This note follows a minibinder, a small designed protein of 75 residues, built against a Resolvase/invertase-type recombinase catalytic domain-containing protein from Pseudonocardiaceae. Enzymes of this family cut and rejoin DNA. The sequence used may be a single domain of the full protein.

Target sequence: MSNLKPLAYGYLRLSPEIDDGTVRVIELKVKQHAEALGYEFATYFYEDGSGCFSAWNELLTEVQRADAHHVIVPSLDHLTSHPILRLSLLQRAQEAKVEVHELSDE

Starting design: HAGSLSREEVRERIKAFLNRIFNIGQRLEREYARFVRSGEGSEEERREVRREMDALYDYLYEAFLRYVRRLLAQA

Structure prediction before any mutation:
């Protein structure tokens, strides 16, 4: 209870063919990025390959419940390959007062 | 034009448009996933449906950009 750092969550979209070792590398990078930004890392949410974004909606609900404001993703292109859907996902995060952070600026 | 839009009005209309797009996308992807799981279509039919959905998303992006430009011209 002595830590007052803001909470951050991770969001990962998994392809069905991704191996566990690669997932663990990405998970570590996401957690380390949150810690480097000064956040306490809470947990990960995983989206399967269905593309319906149910895990994104669940994540935003949890972030709001926890009074948090930060989500880390590998990249914005990782959310979806379609720019219009990406804008829609980001608009929903903005409405929830959630800032979305990438692992890299590229 | 009879009037101008405030920045807040532009923002709300953009938000409404993107929320409608999210709902359309989520429904289409859910129905596509159900179609694939059913096994009713051939691989070629599934690829064709995927291509049509992707083309629709491209069209909606272009429509969104045109809509935003028109809103900003009225602001």
């Amino acid at each position: 209870m002595s830590n007052l750092k803001p909470l951050a969550y991770g969001y990962l979209r998994l392809s069905p063919e991704i191996d566990d070792g690669t997932v663990r590398v990405i998970e570590l990078k996401v957690k380390q990025h949150a810690e480097a930004l000064g956040y306490e890392f809470a947990t990960y949410f995983y989206e399967d390959g269905s593309g319906c974004f149910s895990a994104w909606n669940e994540l935003l609900t949890e972030v709001q419940r926890a009074d948090a404001h930060h989500v880390i993703v590998p990249s914005l292109d990782h959310l979806t390959s379609h720019p219009i859907l990406r804008l829609s996902l980001l608009q929903r995060a903005q409405e929830a007062k959630v800032e979305v952070h990438e692992l890299s600026d590229e | 034009h009879a009037g101008s839009l405030s920045r807040e009005e532009v923002r709300e209309r953009i938000k409404a448009f993107l929320n409608r797009i999210f709902n359309i996308g989520q429904r289409l992807e859910r129905e596509y996933a159900r179609f694939v799981r059913s096994g009713e279509g051939s691989e070629e039919e599934r690829r064709e449906v995927r291509r049509e959905m992707d083309a629709l998303y491209d069209y909606l992006y272009e429509a969104f950009l045109r809509y935003v430009r028109r809103l900003l011209a009225q602001a």

The starting design meets the target through two helices. From helix 1, Phe22 rests among the target's Phe53, Asn57, Ser88, Leu89 and Arg92. Leu18 touches the target's Leu87 and Gln91, while its backbone hydrogen-bonds to Ser88. Ile21 sits against the target's Ile84, Lys15 against Gln91 and Glu95, and Glu29 against Gly51. Asn19 hydrogen-bonds to the target's Glu95, and the Gln26 side chain to the backbone of Cys52. From helix 2, Asp54 hydrogen-bonds to the target's His82, Tyr57 covers His82 and Leu85, Tyr61 reaches Pro83, Ile84 and Leu87, and Phe64 meets Ile84 and Leu87.

Structures and effects alike are computed, the effects by comparing a structure prediction model's interface scores; nothing here is measured. Each round alters the working design, the best version so far.

## Round 1: p.Gly25Ala and p.Tyr57Phe

With p.Gly25Ala and p.Tyr57Phe together, the design is expected to be a weaker binder, so the working design stays as it is. Ala25, on helix 1, gains a fuller contact with the target's Leu85. Phe57, on helix 2, still touches the target's His82 and Leu85. The contacts therefore don't explain the drop; loss of the tyrosine hydroxyl may contribute, but the two replacements aren't separated.

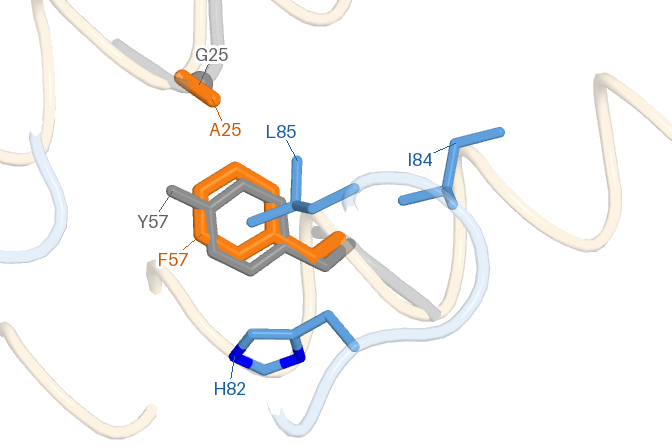
Close-up of p.Tyr57Phe and p.Gly25Ala, with the old side chains in gray, the new ones in orange and the target's His82, Ile84 and Leu85 in blue. Only one of the repeated predictions is pictured each time, with dashes for its possible hydrogen bonds; some don't hold up in repeat predictions, and the text doesn't count them.

## Round 2: p.Ile21Val

The single replacement p.Ile21Val, on helix 1, is predicted to stabilize the complex, and it enters the working design. Isoleucine and valine both sit against the target's Ile84, so the kind of contact is unchanged. Valine is one carbon smaller, which perhaps suits the space beside Ile84 better.

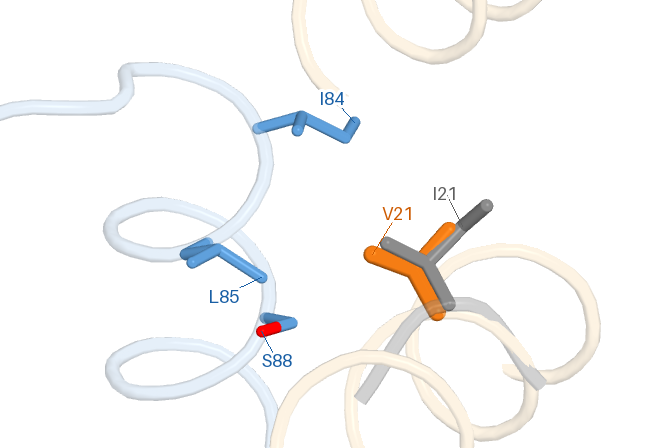
Close-up of p.Ile21Val with the target's Ile84, Leu85 and Ser88.

## Round 3: p.Lys15Met and p.Glu29Gln

Predicted affinity is much lower when p.Lys15Met and p.Glu29Gln are made together, and neither is kept. Before the change, Lys15 touches the target's Gln91 and Glu95, and Glu29 lies against Gly51 and Cys52. Afterwards the model no longer places the binder with confidence, so there are no new contacts to read. Both replacements remove a charge, but which one matters is unresolved.

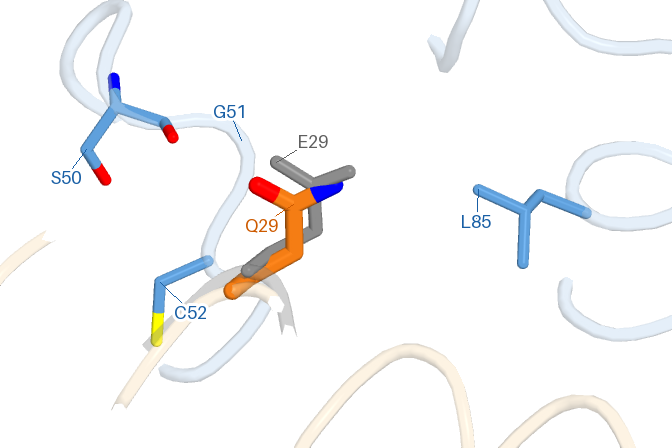
Close-up of p.Glu29Gln with the target's Ser50, Gly51, Cys52 and Leu85.

## Round 4: p.Phe22Met

Replacing the central aromatic residue of helix 1, p.Phe22Met, leaves predicted affinity about where it was, and the working design keeps phenylalanine. Met22 still touches the target's Phe53, Ser88, Leu89 and Arg92 but gives up Asn57. Nearby, the binder's Asn23 gains a hydrogen bond to the target's Arg92. Methionine is also large and hydrophobic, which probably explains why so much of the contact survives.

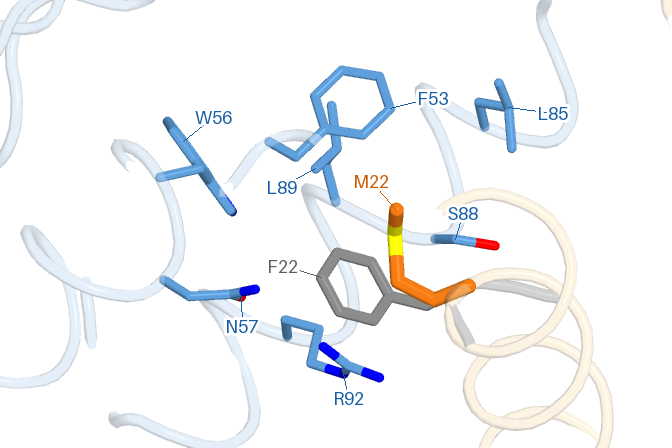
Close-up of p.Phe22Met with the target's Phe53, Trp56, Asn57, Leu85, Ser88, Leu89 and Arg92.

## Round 5: p.Leu60Pro

On helix 2, p.Leu60Pro is predicted to destabilize the complex severely, and it is dropped. Leu60 itself has only a marginal contact with the target's Ile84, so little is lost there directly. Proline, however, tends to break helices, and this helix also carries Asp54, Tyr57, Tyr61 and Phe64. That is a likely reason the model can no longer place the binder confidently.

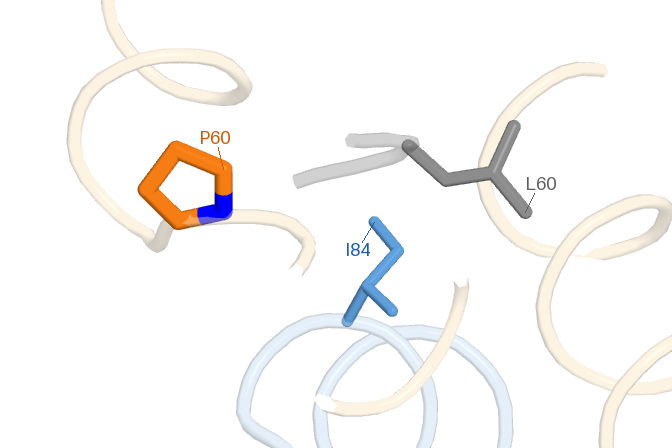
Close-up of p.Leu60Pro, laid onto the earlier design's pose, with the target's Ile84.

## Round 6: p.Phe35Leu and p.Arg46Gln

The pair p.Phe35Leu, on helix 1, and p.Arg46Gln, on helix 2, is expected to make a stronger binder, and both are carried forward. Neither position steadily touches the target before or after the change. The contacts give no reason for the gain, and the pair doesn't show which replacement supplies it.

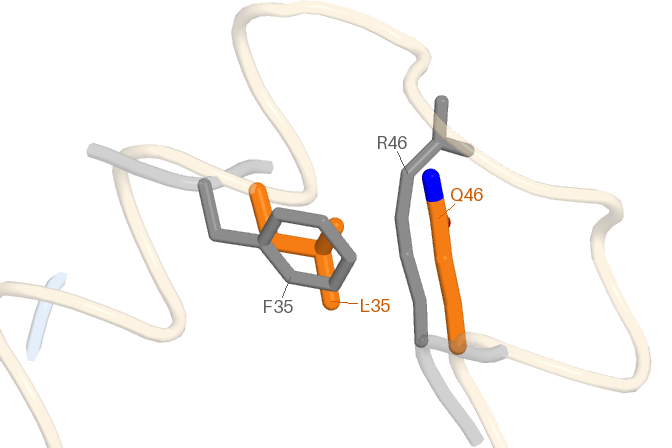
Close-up of p.Phe35Leu and p.Arg46Gln, with no target residue near enough to be drawn.

## Round 7: p.Tyr57His

Here p.Tyr57His is tried alone, and the result is expected to be a far weaker binder; tyrosine stays. His57 still touches the target's His82 and Leu85, yet contacts on helix 1 fall away: Leu18 with the target's Gln91, Asn19 with Glu95, and Gln26 with the backbone of Cys52. Phe22 picks up Leu85 instead. Histidine has a smaller ring and no hydroxyl, so it may be a poor stand-in for tyrosine here.

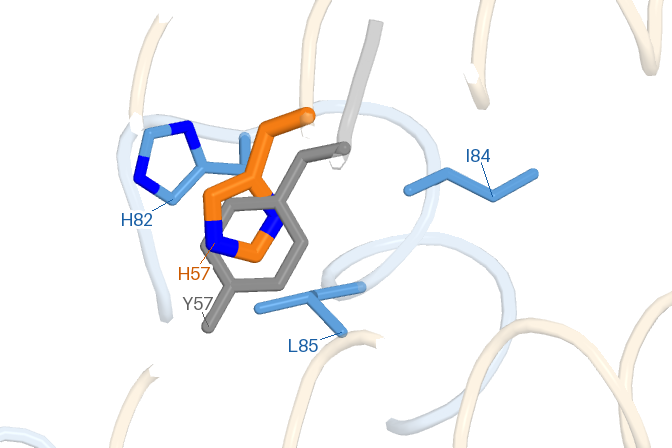
Close-up of p.Tyr57His with the target's His82, Ile84 and Leu85.

## Round 8: p.Lys15Ala, p.Gln26Glu, p.Glu48Arg and p.Tyr61Glu

Taken together, p.Lys15Ala, p.Gln26Glu, p.Glu48Arg and p.Tyr61Glu give a higher predicted affinity, and all four join the working design. Ala15 keeps the target's Gln91 but leaves Glu95. Residue 26 exchanges its hydrogen bond to the backbone of Cys52 for one to the target's Asn57. Residue 48 has no steady target contact either way. Glu61 holds only Pro83, where Tyr61 also reached Ile84 and Leu87. The gain comes despite this smaller contact, and it can't be assigned to any one replacement.

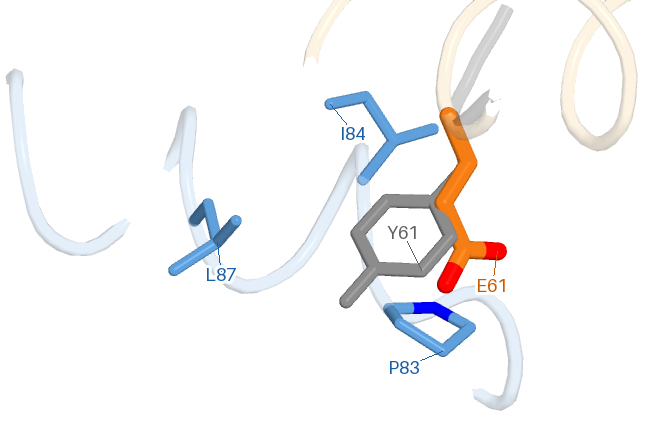
Close-up of p.Tyr61Glu with the target's Pro83, Ile84 and Leu87.

## Round 9: p.Leu56Ile

For p.Leu56Ile, on helix 2, predicted affinity is essentially unchanged, and the working design keeps leucine. Residue 56 has no steady contact with the target in either form. Phe22 loses its touch on the target's Ser88, apparently at little cost. The two side chains are equal in size and both hydrophobic, in keeping with the small effect.

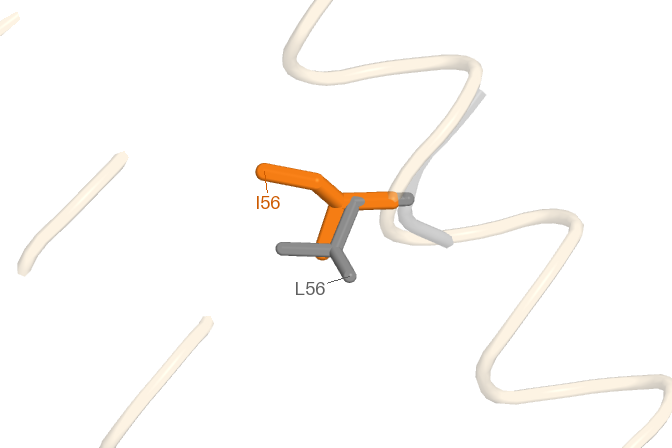
Close-up of p.Leu56Ile, with no target residue near enough to be drawn.

## Round 10: p.Tyr57Thr

Position 57 changes again, this time by p.Tyr57Thr, which is predicted to destabilize the complex strongly; tyrosine remains. Thr57 keeps the target's His82 and Leu85 and even gains a hydrogen bond to His82. Elsewhere, Glu61 loses Pro83 and Phe64 loses Leu87, while Ala33 gains Ser50. Threonine is much smaller and has no aromatic ring, and the new hydrogen bond evidently doesn't make up for that in the prediction.

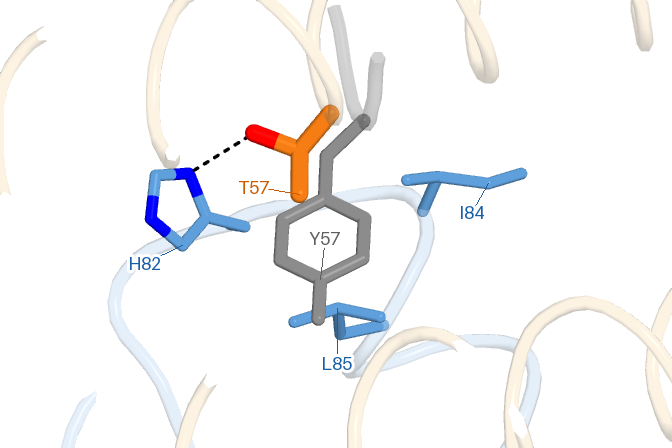
Close-up of p.Tyr57Thr with the target's His82, Ile84 and Leu85.

## Round 11: p.Arg37Ala

No real shift in predicted affinity follows p.Arg37Ala, on helix 1, and arginine is retained. Neither side chain steadily touches the target, which fits the flat result.

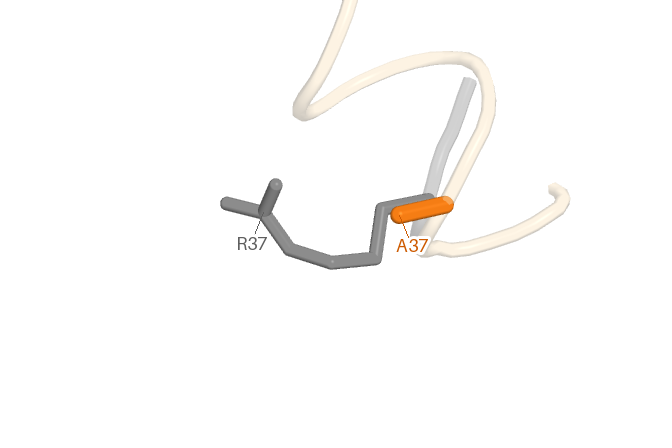
Close-up of p.Arg37Ala, with no target residue near enough to be drawn.

## Round 12: p.Ala15Lys, p.Val21Ile, p.Glu61Ala and p.Leu65Glu

The set p.Ala15Lys, p.Val21Ile, p.Glu61Ala and p.Leu65Glu is expected to bind more weakly, and none of it is kept. Lys15 regains the target's Glu95 beside Gln91. Ile21 touches Ile84 but not Ser88, which Val21 also reaches. Ala61 trades the target's Pro83 for Ile84, and Phe22 loses Ser88. Residue 65 has no steady target contact. Regaining Glu95 does not rescue the set, but the blame can't be divided among its members.

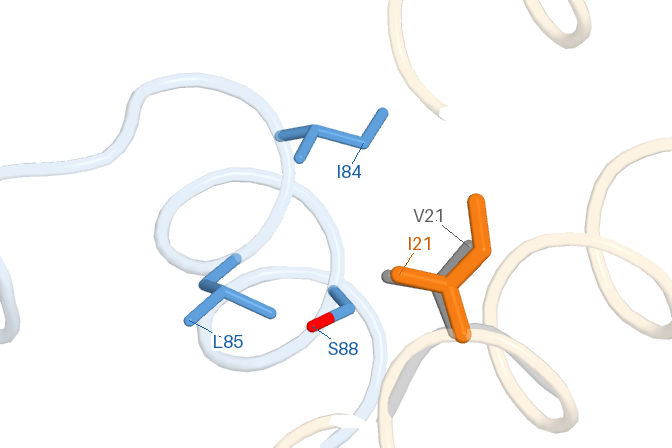
Close-up of p.Val21Ile with the target's Ile84, Leu85 and Ser88.

## Round 13: p.His1Ser and p.Asn23Val

Together, p.His1Ser, in the leading loop, and p.Asn23Val, on helix 1, leave the predicted strength of binding about level, so the working design stands. Neither residue steadily touches the target before or after. Phe22 again loses the target's Ser88 without a clear penalty, which suggests that this contact is a minor one.

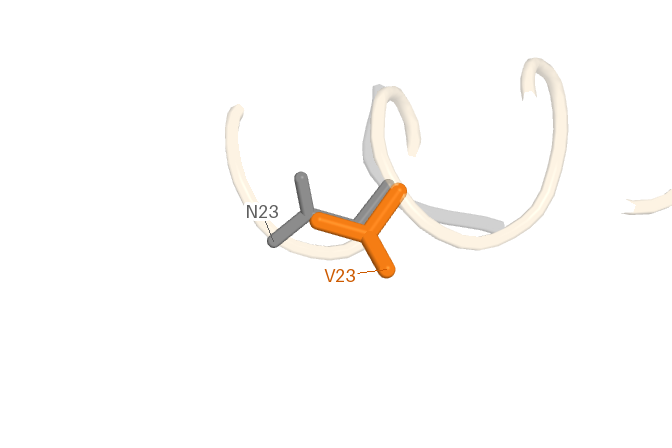
Close-up of p.Asn23Val, with no target residue near enough to be drawn.

## Round 14: p.Leu18Phe and p.Glu61Lys

Predicted affinity falls steeply with p.Leu18Phe and p.Glu61Lys, and both are set aside. Phe18 keeps all of leucine's partners on the target, Leu87, Ser88 and Gln91. Lys61 loses Pro83 and has only a slight contact with Ile84, which Leu60 now touches more fully. Ala15, Phe22 and Glu29 lose Gln91, Ser88 and Gly51 respectively. A bulkier ring at 18 or the reversed charge at 61 could be responsible; the pair doesn't say which.

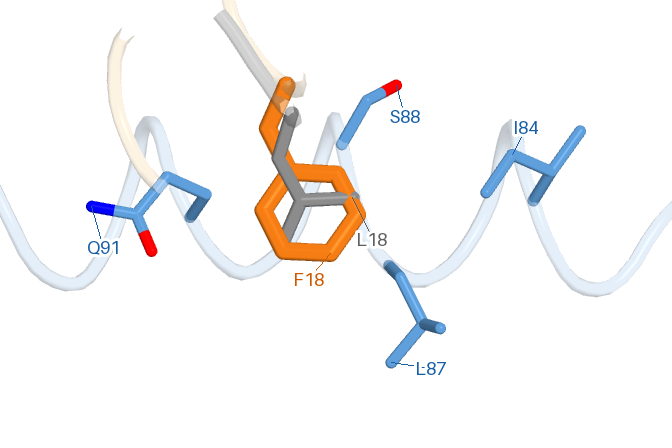
Close-up of p.Leu18Phe with the target's Ile84, Leu87, Ser88 and Gln91.

## Round 15: p.Phe22Glu, p.Glu29Val, p.Arg50Asn and p.Asp54Phe

The combination of p.Phe22Glu, p.Glu29Val, p.Arg50Asn and p.Asp54Phe is predicted to destabilize the complex greatly, and the working design is unchanged. The model loses a confident placement, so the new contacts can't be read. At stake are Phe22's broad contact, Glu29's touch on the target's Gly51, Arg50's marginal one on His82, and Asp54's hydrogen bond to His82. Putting a charge in place of Phe22 and removing one at Asp54 are both plausible causes, though neither is isolated.

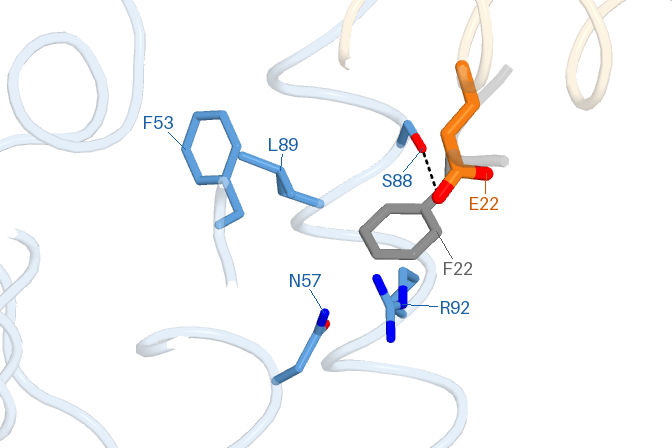
Close-up of p.Phe22Glu with the target's Phe53, Asn57, Ser88, Leu89 and Arg92.

## Round 16: p.Ala15Pro and p.Phe22Ile

With p.Ala15Pro and p.Phe22Ile, both on helix 1, the design is expected to be a weaker binder, and neither is adopted. Pro15 still touches the target's Gln91. Ile22 loses Asn57, as methionine did without harm. Leu18 gains a backbone hydrogen bond to Ser88, and Glu26 gains Phe53 and a salt bridge with Arg92, while Asn19 loses its bond to Glu95. Proline's strain on the helix may outweigh these gains, but isoleucine's smaller size could matter too.

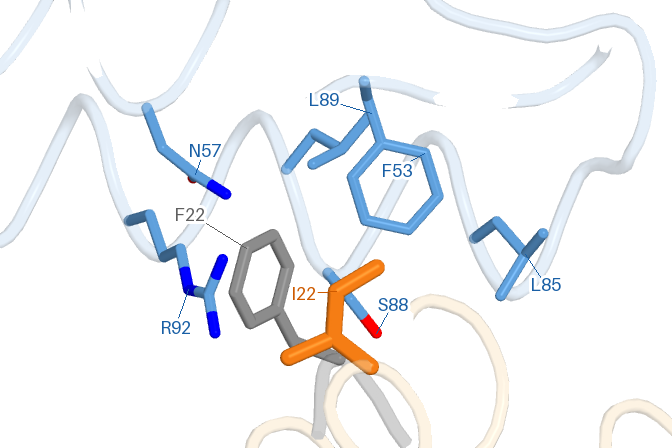
Close-up of p.Phe22Ile with the target's Phe53, Asn57, Leu85, Ser88, Leu89 and Arg92.

## Round 17: p.Leu18Gln and p.Leu60Glu

Making p.Leu18Gln and p.Leu60Glu together yields a much lower predicted affinity, and both leucines stay. Leu18 touches the target's Leu87, Ser88 and Gln91; Leu60 only grazes Ile84. The altered design has no confidently predicted placement. Each replacement swaps a hydrophobic side chain for a polar or charged one, a probable handicap beside Leu87 and Ile84, but their shares are unknown.

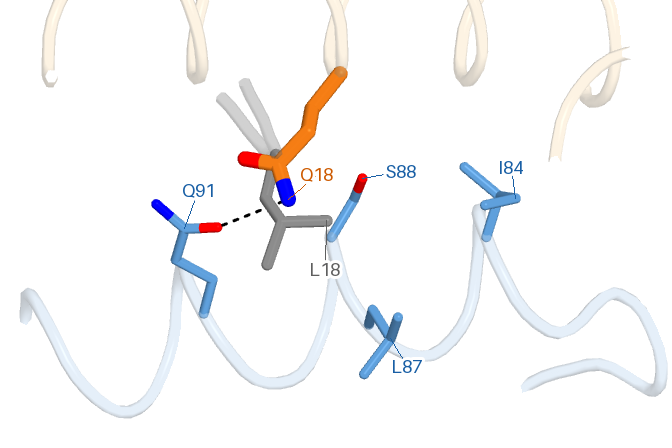
Close-up of p.Leu18Gln with the target's Ile84, Leu87, Ser88 and Gln91.

## Round 18: p.Glu61Gly

Tested alone, p.Glu61Gly is predicted to destabilize the complex, and glutamate is kept. Glu61 touches the target's Pro83, whereas Gly61 has only a faint contact with Ile84. Glycine has no side chain to reach the target and also loosens helices, so either effect may contribute.

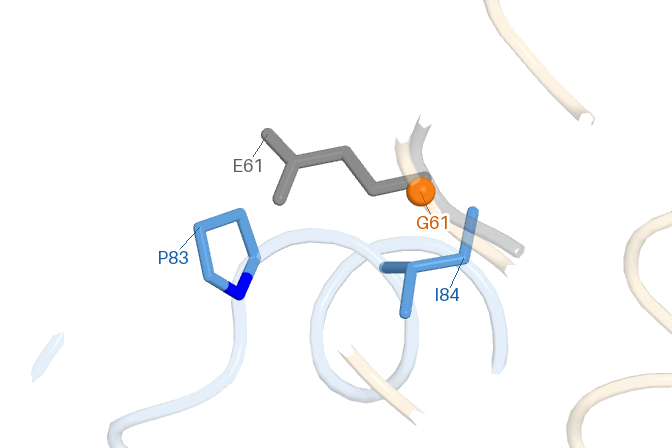
Close-up of p.Glu61Gly with the target's Pro83 and Ile84.

## The final design and what the target favors

The best design is the one that emerges from round 8. It combines p.Lys15Ala, p.Ile21Val, p.Gln26Glu, p.Phe35Leu, p.Arg46Gln, p.Glu48Arg and p.Tyr61Glu, and is predicted to bind far more strongly than the starting design.

Final design: HAGSLSREEVRERIAAFLNRVFNIGERLEREYARLVRSGEGSEEEQRRVRREMDALYDYLEEAFLRYVRRLLAQA

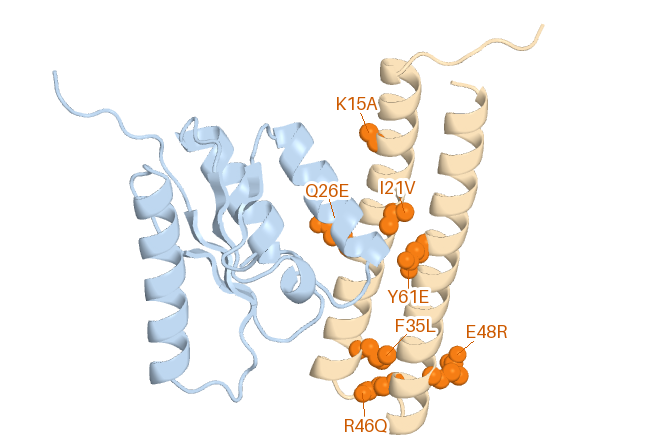
The whole final complex, with the target in pale blue, the binder in pale orange and the side chains that differ from the start as orange spheres.

The predictions favor a binder that lays two intact helices against the target's 82–95 stretch and the loop around Gly51 to Phe53. On helix 1, position 22 calls for a large hydrophobic side chain: phenylalanine and methionine score alike, while isoleucine and glutamate appear only in weaker combinations. Leucine is the safest choice at 18, since phenylalanine and glutamine both occur in much weaker pairs. Valine is preferred to isoleucine at 21, beside the target's Ile84.

On helix 2, tyrosine at 57 is the clearest requirement. Histidine and threonine each cost much on their own, and phenylalanine belongs to a weaker pair, even though all three keep the contacts with His82 and Leu85. Glutamate at 61 is better than glycine; alanine and lysine also appear in weaker sets, but its advantage over tyrosine was never tested alone. Asp54, with its hydrogen bond to His82, is worth keeping, though its own contribution is untested.

Proline at 60 is best avoided, and proline at 15 is suspect. Residues away from the target deserve attention too: changes at 37 and 56 make little difference, yet the pair at 35 and 46 is predicted to help without touching the target. Contact lists alone are therefore an incomplete guide.